# Mutational analysis of a minibinder against an MpsC domain protein

The starting design is a 64-residue minibinder whose three helices lie against a mostly helical surface of the target, the Na+-translocating membrane potential-generating system MpsC domain-containing protein from a Bacillota bacterium. All structures and outcomes here are predictions, with no affinity measurements behind them.

Target sequence: MKFGVMEGRSMYQREIGHIIVQILKSATGKGPSFVRVSLSENILIVDIKGALTAMERTLLKDSIGNLGLIRIIRKKIMESAMNEFVNQLQEVTHIADLNVNRCNIEIDYENDRLIMIFICNQFLPE

Starting binder: MTVEEQVEEVIENSVKALEKVGEEEEGQKDLERIFGFLDPEVQEELVKELYEEALKRVKEAEKQ

Binder helix 1 rests Leu18 and Val21 against target Leu59. Helix 2 covers target Met55, Ile77 and the stretch from Ser26 to Gly29, while helix 3 runs along target Leu69, Ile72 and Lys76. Each step mutates the template, meaning the best binder so far, and is compared with it.

## 1. E45L + L46A

In helix 3, binder Glu45 grazes target Lys76, and binder Leu46 packs against it. The variant ranks far lower and is dropped. No reliable pose emerges. Lost charge or packing beside the lysine may be responsible, but the two cannot be separated.

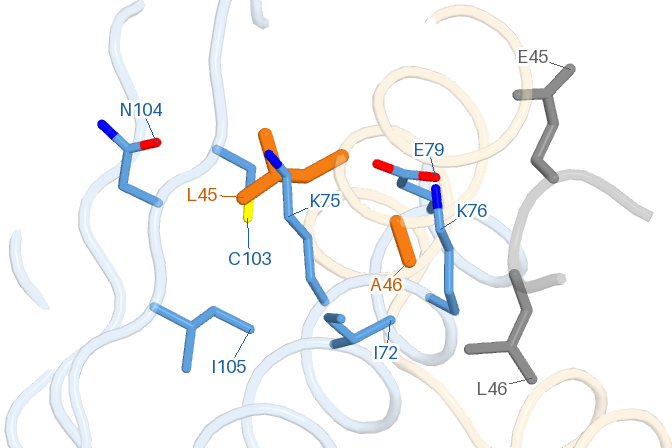
E45L + L46A laid onto the earlier pose near target Ile72 and Lys76, with old side chains gray, new ones orange and target residues blue. Dashes in these pictures mark polar contacts in a single prediction; the description keeps to bonds found in a majority of the models.

## 2. R33S + D39L

Binder Arg33 hydrogen-bonds to the backbone of target Ser26 and lies along Ala27 to Gly29, while binder Asp39, in a loop, bonds through its backbone to target Ser80. The pair is predicted to be strongly deleterious. The binder cannot be placed with confidence, perhaps because serine lacks arginine's reach or leucine disturbs the loop.

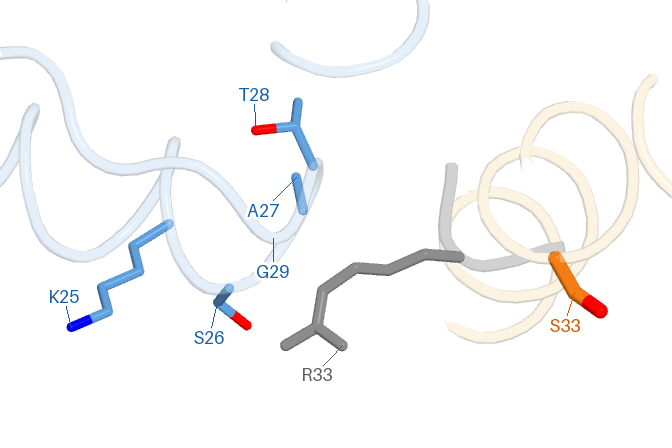
R33S beside target Lys25 to Gly29.

## 3. L38Q + L50I

The binder's loop residue Leu38 touches target Lys76 and Ile77, and its Leu50, on helix 3, meets target Leu69 and Ile72. The modelled interaction gets much weaker, leaving no dependable pose. A polar amide in a greasy site is one plausible cause, and a β-branched residue in the helix is another.

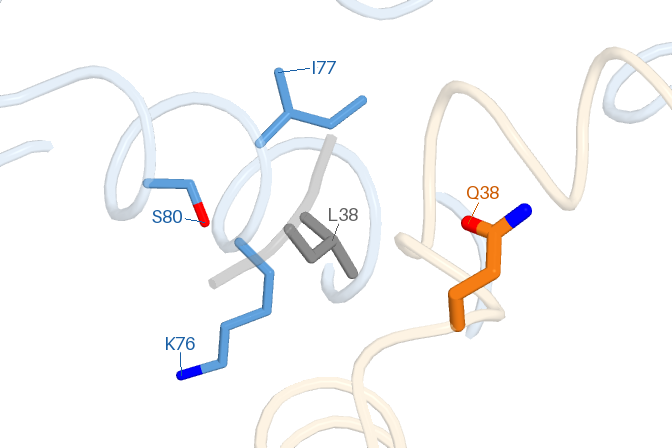
L38Q laid onto the earlier pose, with target Lys76, Ile77 and Ser80.

## 4. E12K + S14F

On binder helix 1, Glu12 makes no lasting target contact and Ser14 just reaches target Leu69. This variant ranks higher and becomes the template. Phe14 now packs against that leucine, while Lys12 stays out of contact. Added hydrophobic burial is the likely gain, although a charge effect remains possible.

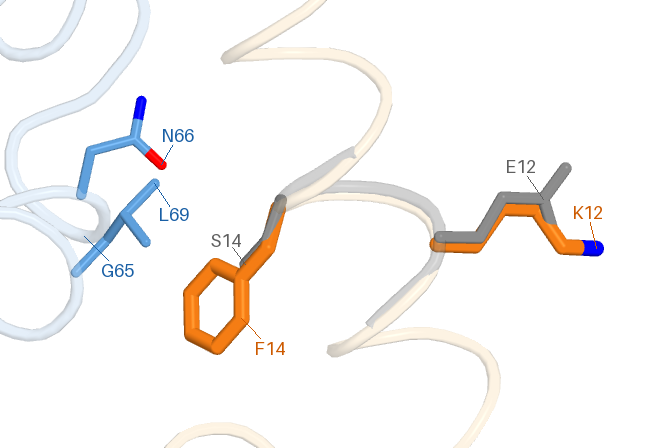
E12K + S14F, with target Gly65, Asn66 and Leu69.

## 5. L46A + R57L

Binder Leu46 leans on target Lys76, and Arg57, farther along binder helix 3, hydrogen-bonds to the backbone of target Gly65. The change is predicted to be roughly neutral, so the template stays. Ala46 still touches the lysine, Leu57 only brushes the glycine, and binder Glu53 gains target Gly68. This tolerance points tentatively to E45L as the problem in step 1.

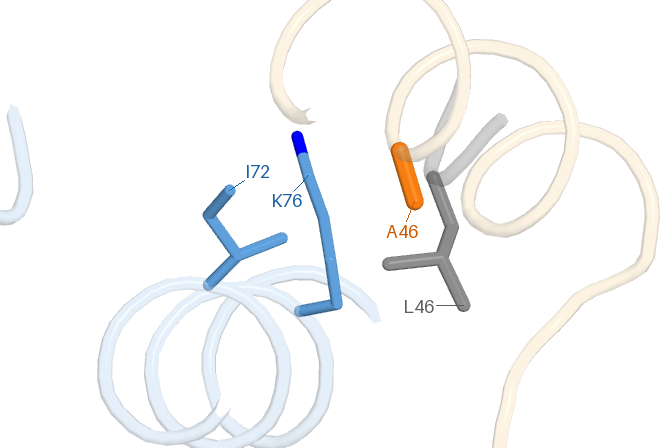
L46A beside target Ile72 and Lys76.

## 6. V42A + E49D

On binder helix 3, Val42 contacts target Lys76, Glu79 and Ser80. Binder Glu49 touches target Ile72 and forms a salt bridge with Lys76, close to the like-charged Glu79. The pair is computed to be favorable and is carried forward.

Asp49 keeps both the bridge and the nearby like charge, and Ala42 makes only faint contact. Binder Leu46 gains target Ile72 and Ile73, and binder Glu45 settles against target Lys76, although some contacts with target Ser80 disappear. The shorter side chains may let the helix seat more closely.

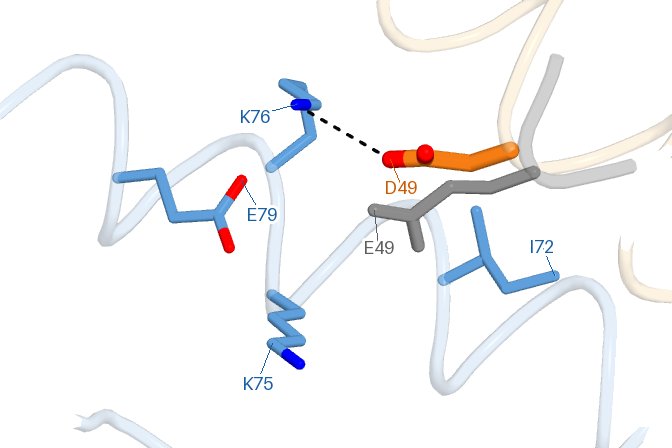
E49D among target Ile72, Lys76 and Glu79.

## 7. D30L + L38I

Asp30, on binder helix 2, hydrogen-bonds to the backbone of target Ala54 and Met55, and binder Leu38 sits against target Lys76 and Ile77. The mutations are predicted to destabilize the complex severely, and no trustworthy pose remains. Leucine's side chain cannot accept hydrogen bonds, a likely cost, though the altered branching at position 38 may also matter.

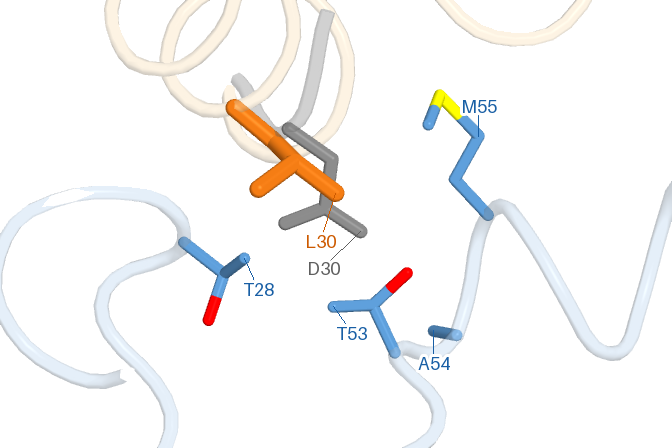
D30L near target Thr53, Ala54 and Met55.

## 8. R33H + L38W

Binder Arg33 lies along target Ala27 to Gly29, and binder Leu38 contacts target Lys76 and Ile77. The result ranks far below the template. Neither new residue holds a steady contact, and binder Ile34 and Phe37 lose part of their packing. The rigid rings probably fit poorly where flexible chains sat.

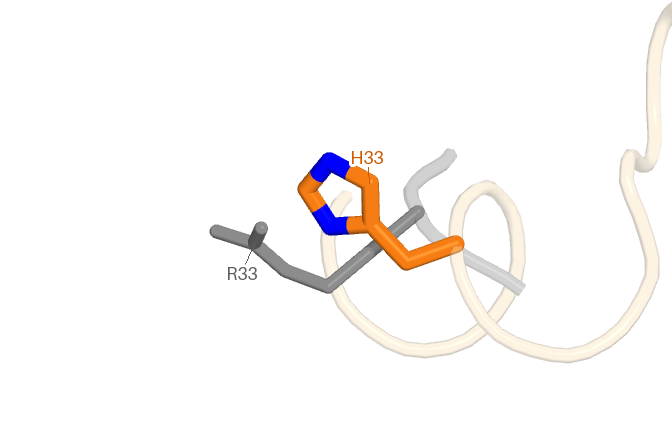
R33H with the old binder laid onto the new pose, and no target residue near enough to draw.

## 9. E26D + D30P

In binder helix 2, Glu26 skims target Ala54, and Asp30 bonds to the backbone of target Ala54 and Met55. This combination is computed to be highly unfavorable. Its pose is too uncertain to read, but proline removes the hydrogen-bonding carboxylate and probably distorts the helix.

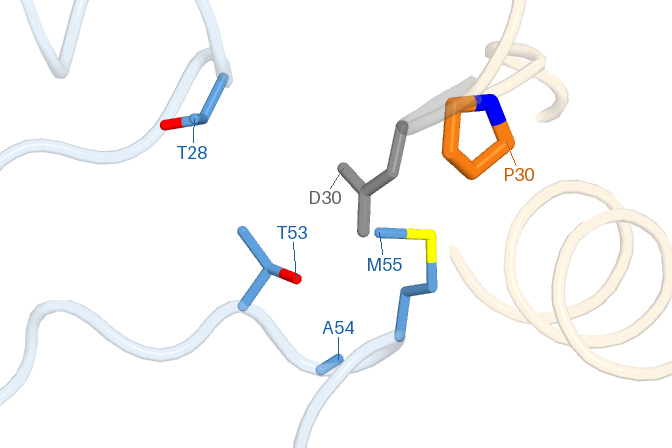
D30P beside target Thr53, Ala54 and Met55.

## 10. F37M + R57Y

Phe37, on binder helix 2, spans target Ser26, Ala27, Ile77 and Ala81, while binder Arg57 bonds to the target Gly65 backbone. The modelled interaction weakens sharply. Met37 retains only target Ala27 and Ile77, and Tyr57 touches the glycine without bonding. Binder Asp30 also loses its bond to target Ala54. Methionine may be too narrow to replace the ring.

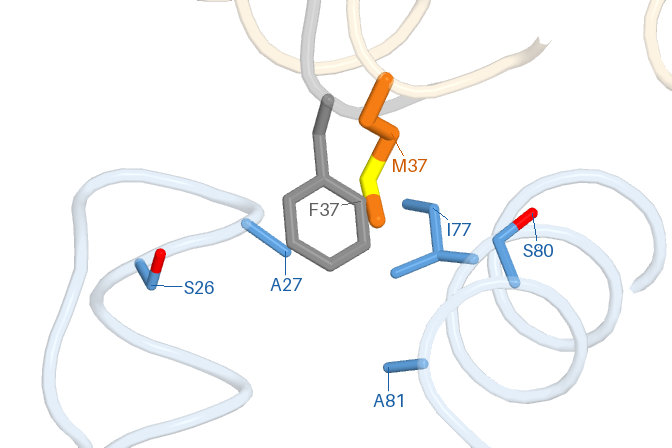
F37M among target Ser26, Ala27, Ile77 and Ala81.

## 11. L18I + E45V

Binder Leu18 touches target Leu69, and binder Glu45 forms a salt bridge with target Lys76 near Glu79. The variant ranks much lower. Both replacements keep their packing partners, but the bridge is gone. Together with step 1, this suggests that the acid matters, although neither step changes it alone and both new residues are weaker helix formers.

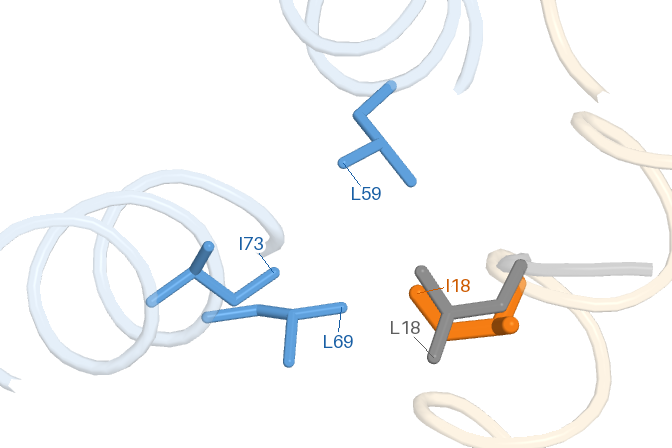
L18I near target Leu59, Leu69 and Ile73.

## 12. A17W + V21F

On binder helix 1, Ala17 lightly meets target Leu59, Asp62 and Asn66, and Val21 nestles against target Met55, Thr58 and Leu59. These mutations are predicted to be very deleterious. Trp17 takes up target Leu59, Phe21 contacts target Thr58 and Asp62, and binder Lys20 loses its salt bridge to that aspartate. The large rings probably crowd a site suited to small residues.

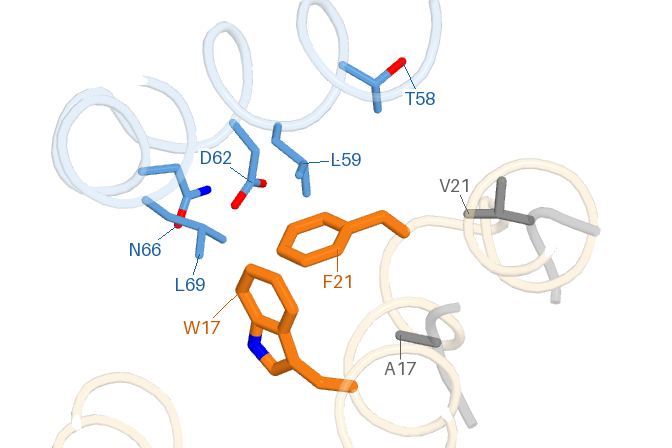
A17W + V21F near target Thr58, Leu59 and Asp62, with the old binder laid onto the new pose.

## 13. L50F + R57W

Binder Leu50 rests on target Leu69 and Ile72, and binder Arg57 bonds to the target Gly65 backbone. The modelled interaction gets weaker. Phe50 adds target Ile73, whereas Trp57 replaces the hydrogen bond with simple packing. The extra contact apparently fails to offset the added bulk or the lost bond.

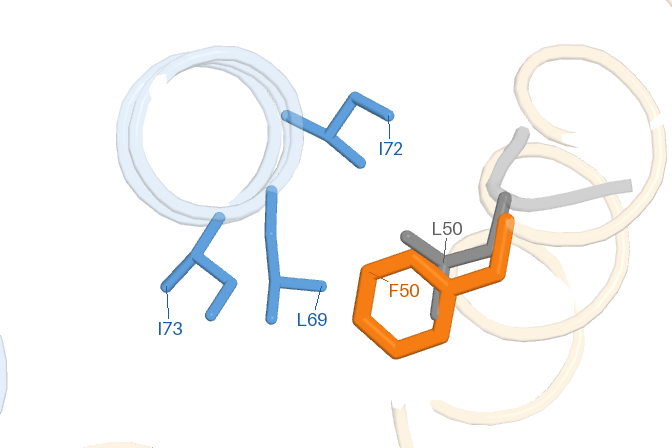
L50F against target Leu69, Ile72 and Ile73.

## 14. R33H + F37R

Binder Arg33 and Phe37 together cover target Ser26 to Gly29, with the ring also reaching target Ile77 and Ala81. The pair is computed to be strongly unfavorable. Both new residues hydrogen-bond to target Ser26, and His33 also to target Gly29, but Arg37 abandons target Ile77 and Ala81. New polar bonds seem a poor exchange for buried hydrophobic surface.

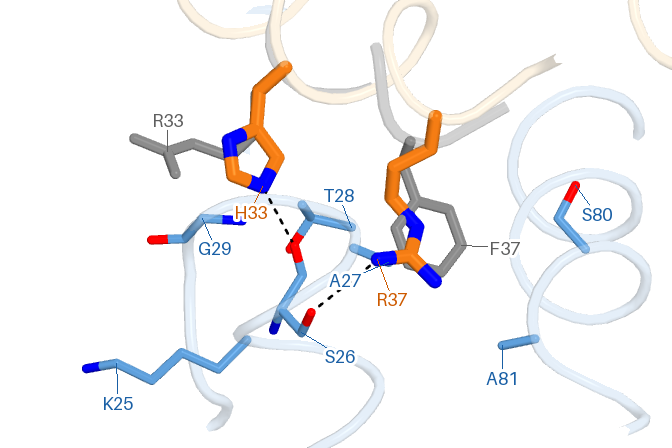
R33H + F37R with target Lys25 to Gly29, Ser80 and Ala81.

## 15. I34E + L46V

Ile34, on binder helix 2, sits among target Thr28, Met55 and Ile77, and binder Leu46 meets target Ile72, Ile73 and Lys76. A large destabilization of the complex is predicted. The binder shifts, and neither replacement keeps a steady contact. The cost of burying glutamate in a mostly nonpolar site is a likely contributor.

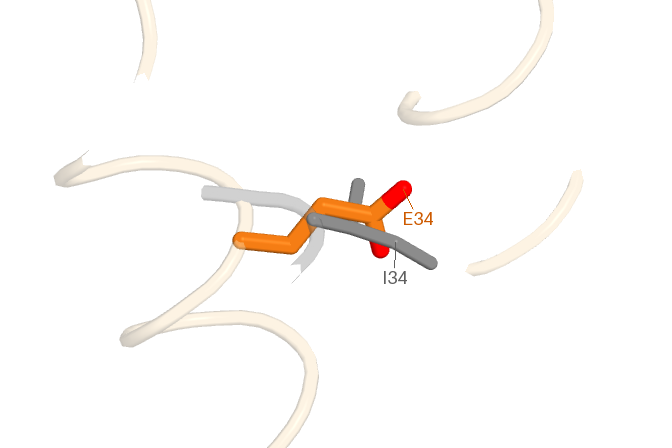
I34E with the old binder laid onto the new pose, where no target residue is close enough to show.

## 16. R33W + L38D

Binder Arg33 borders target Ala27 to Gly29, and binder Leu38 adjoins target Lys76 and Ile77. This design ranks far lower. In a shifted pose, Trp33 keeps only target Ala27, Asp38 has no lasting partner, and binder Asp30 loses its bonds to the target backbone. Despite the nearby lysine, position 38 appears to need nonpolar packing more than charge.

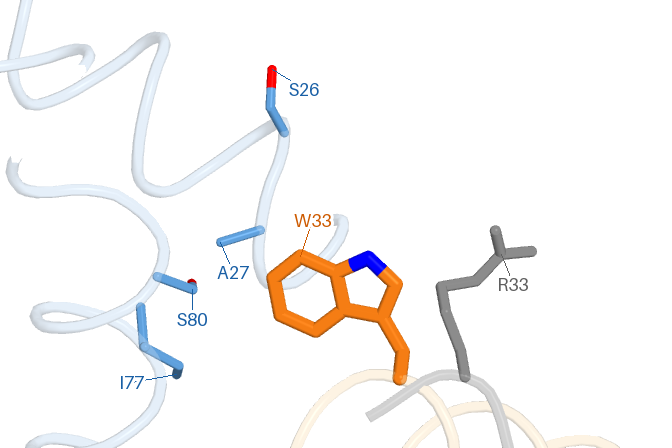
R33W near target Ser26, Ala27 and Ile77, with the old binder laid onto the new pose.

## 17. V7A + R57Q

Val7, on binder helix 1, has no steady target contact, and binder Arg57 bonds to the target Gly65 backbone. The pair is predicted to be beneficial and is kept. Gln57 preserves the bond, and Ala7 stays off the interface. Binder Phe14 spreads onto target Leu59, Asn66 and Ile73, while binder Leu18, Lys20 and Arg33 give up contacts, including the salt bridge to target Asp62. Repacking around the ring may explain the gain, but neither mutation can be credited alone.

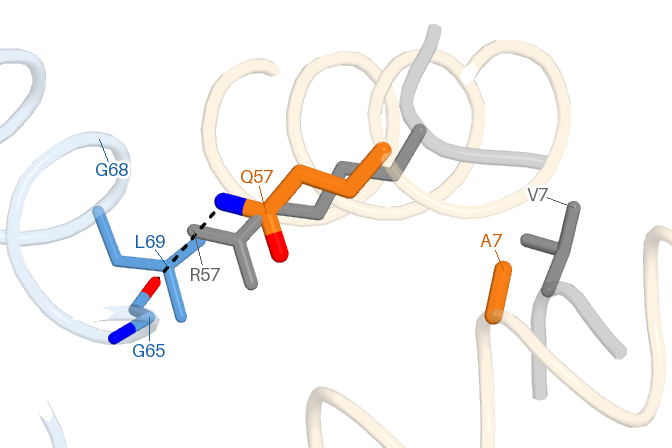
V7A + R57Q, with target Gly65, Gly68 and Leu69.

## The final design and what the target favors

The best design carries V7A + E12K + S14F + V42A + E49D + R57Q. It ranks far higher than the start, and its interface is predicted with confidence.

Final binder: MTVEEQAEEVIKNFVKALEKVGEEEEGQKDLERIFGFLDPEAQEELVKDLYEEALKQVKEAEKQ

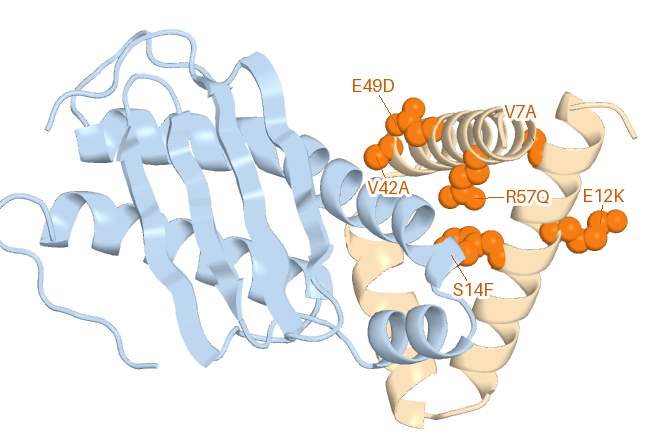
The final complex, with the target pale blue, the binder pale orange and side chains that differ from the start as orange spheres.

The predictions favor a closely fitted hydrophobic face. On the binder, this means Phe14 over target Leu59, Leu69 and Ile73, a compact Val21 beside target Met55, and Ile34, Phe37 and Leu38 around target Ile77. Binder Leu46 and Leu50 cover target Ile72, although alanine at 46 is tolerated in one pairing.

Around that face, they favor specific polar partners: binder Asp30 for the backbone of target Ala54 and Met55, acids at binder 45 and 49 for target Lys76, and binder Gln57 for the target Gly65 backbone. Binder Arg33 remains beside target Thr28 and Gly29, and every variant replacing it ranks far lower.

Because all mutations come in pairs, these assignments are inferences. Within that limit, the predictions argue against polar or charged residues at binder 34, 37 and 38, reshaping Leu38, removing the acids at 30 and 45, and placing bulky rings at 17, 21, 50 or 57.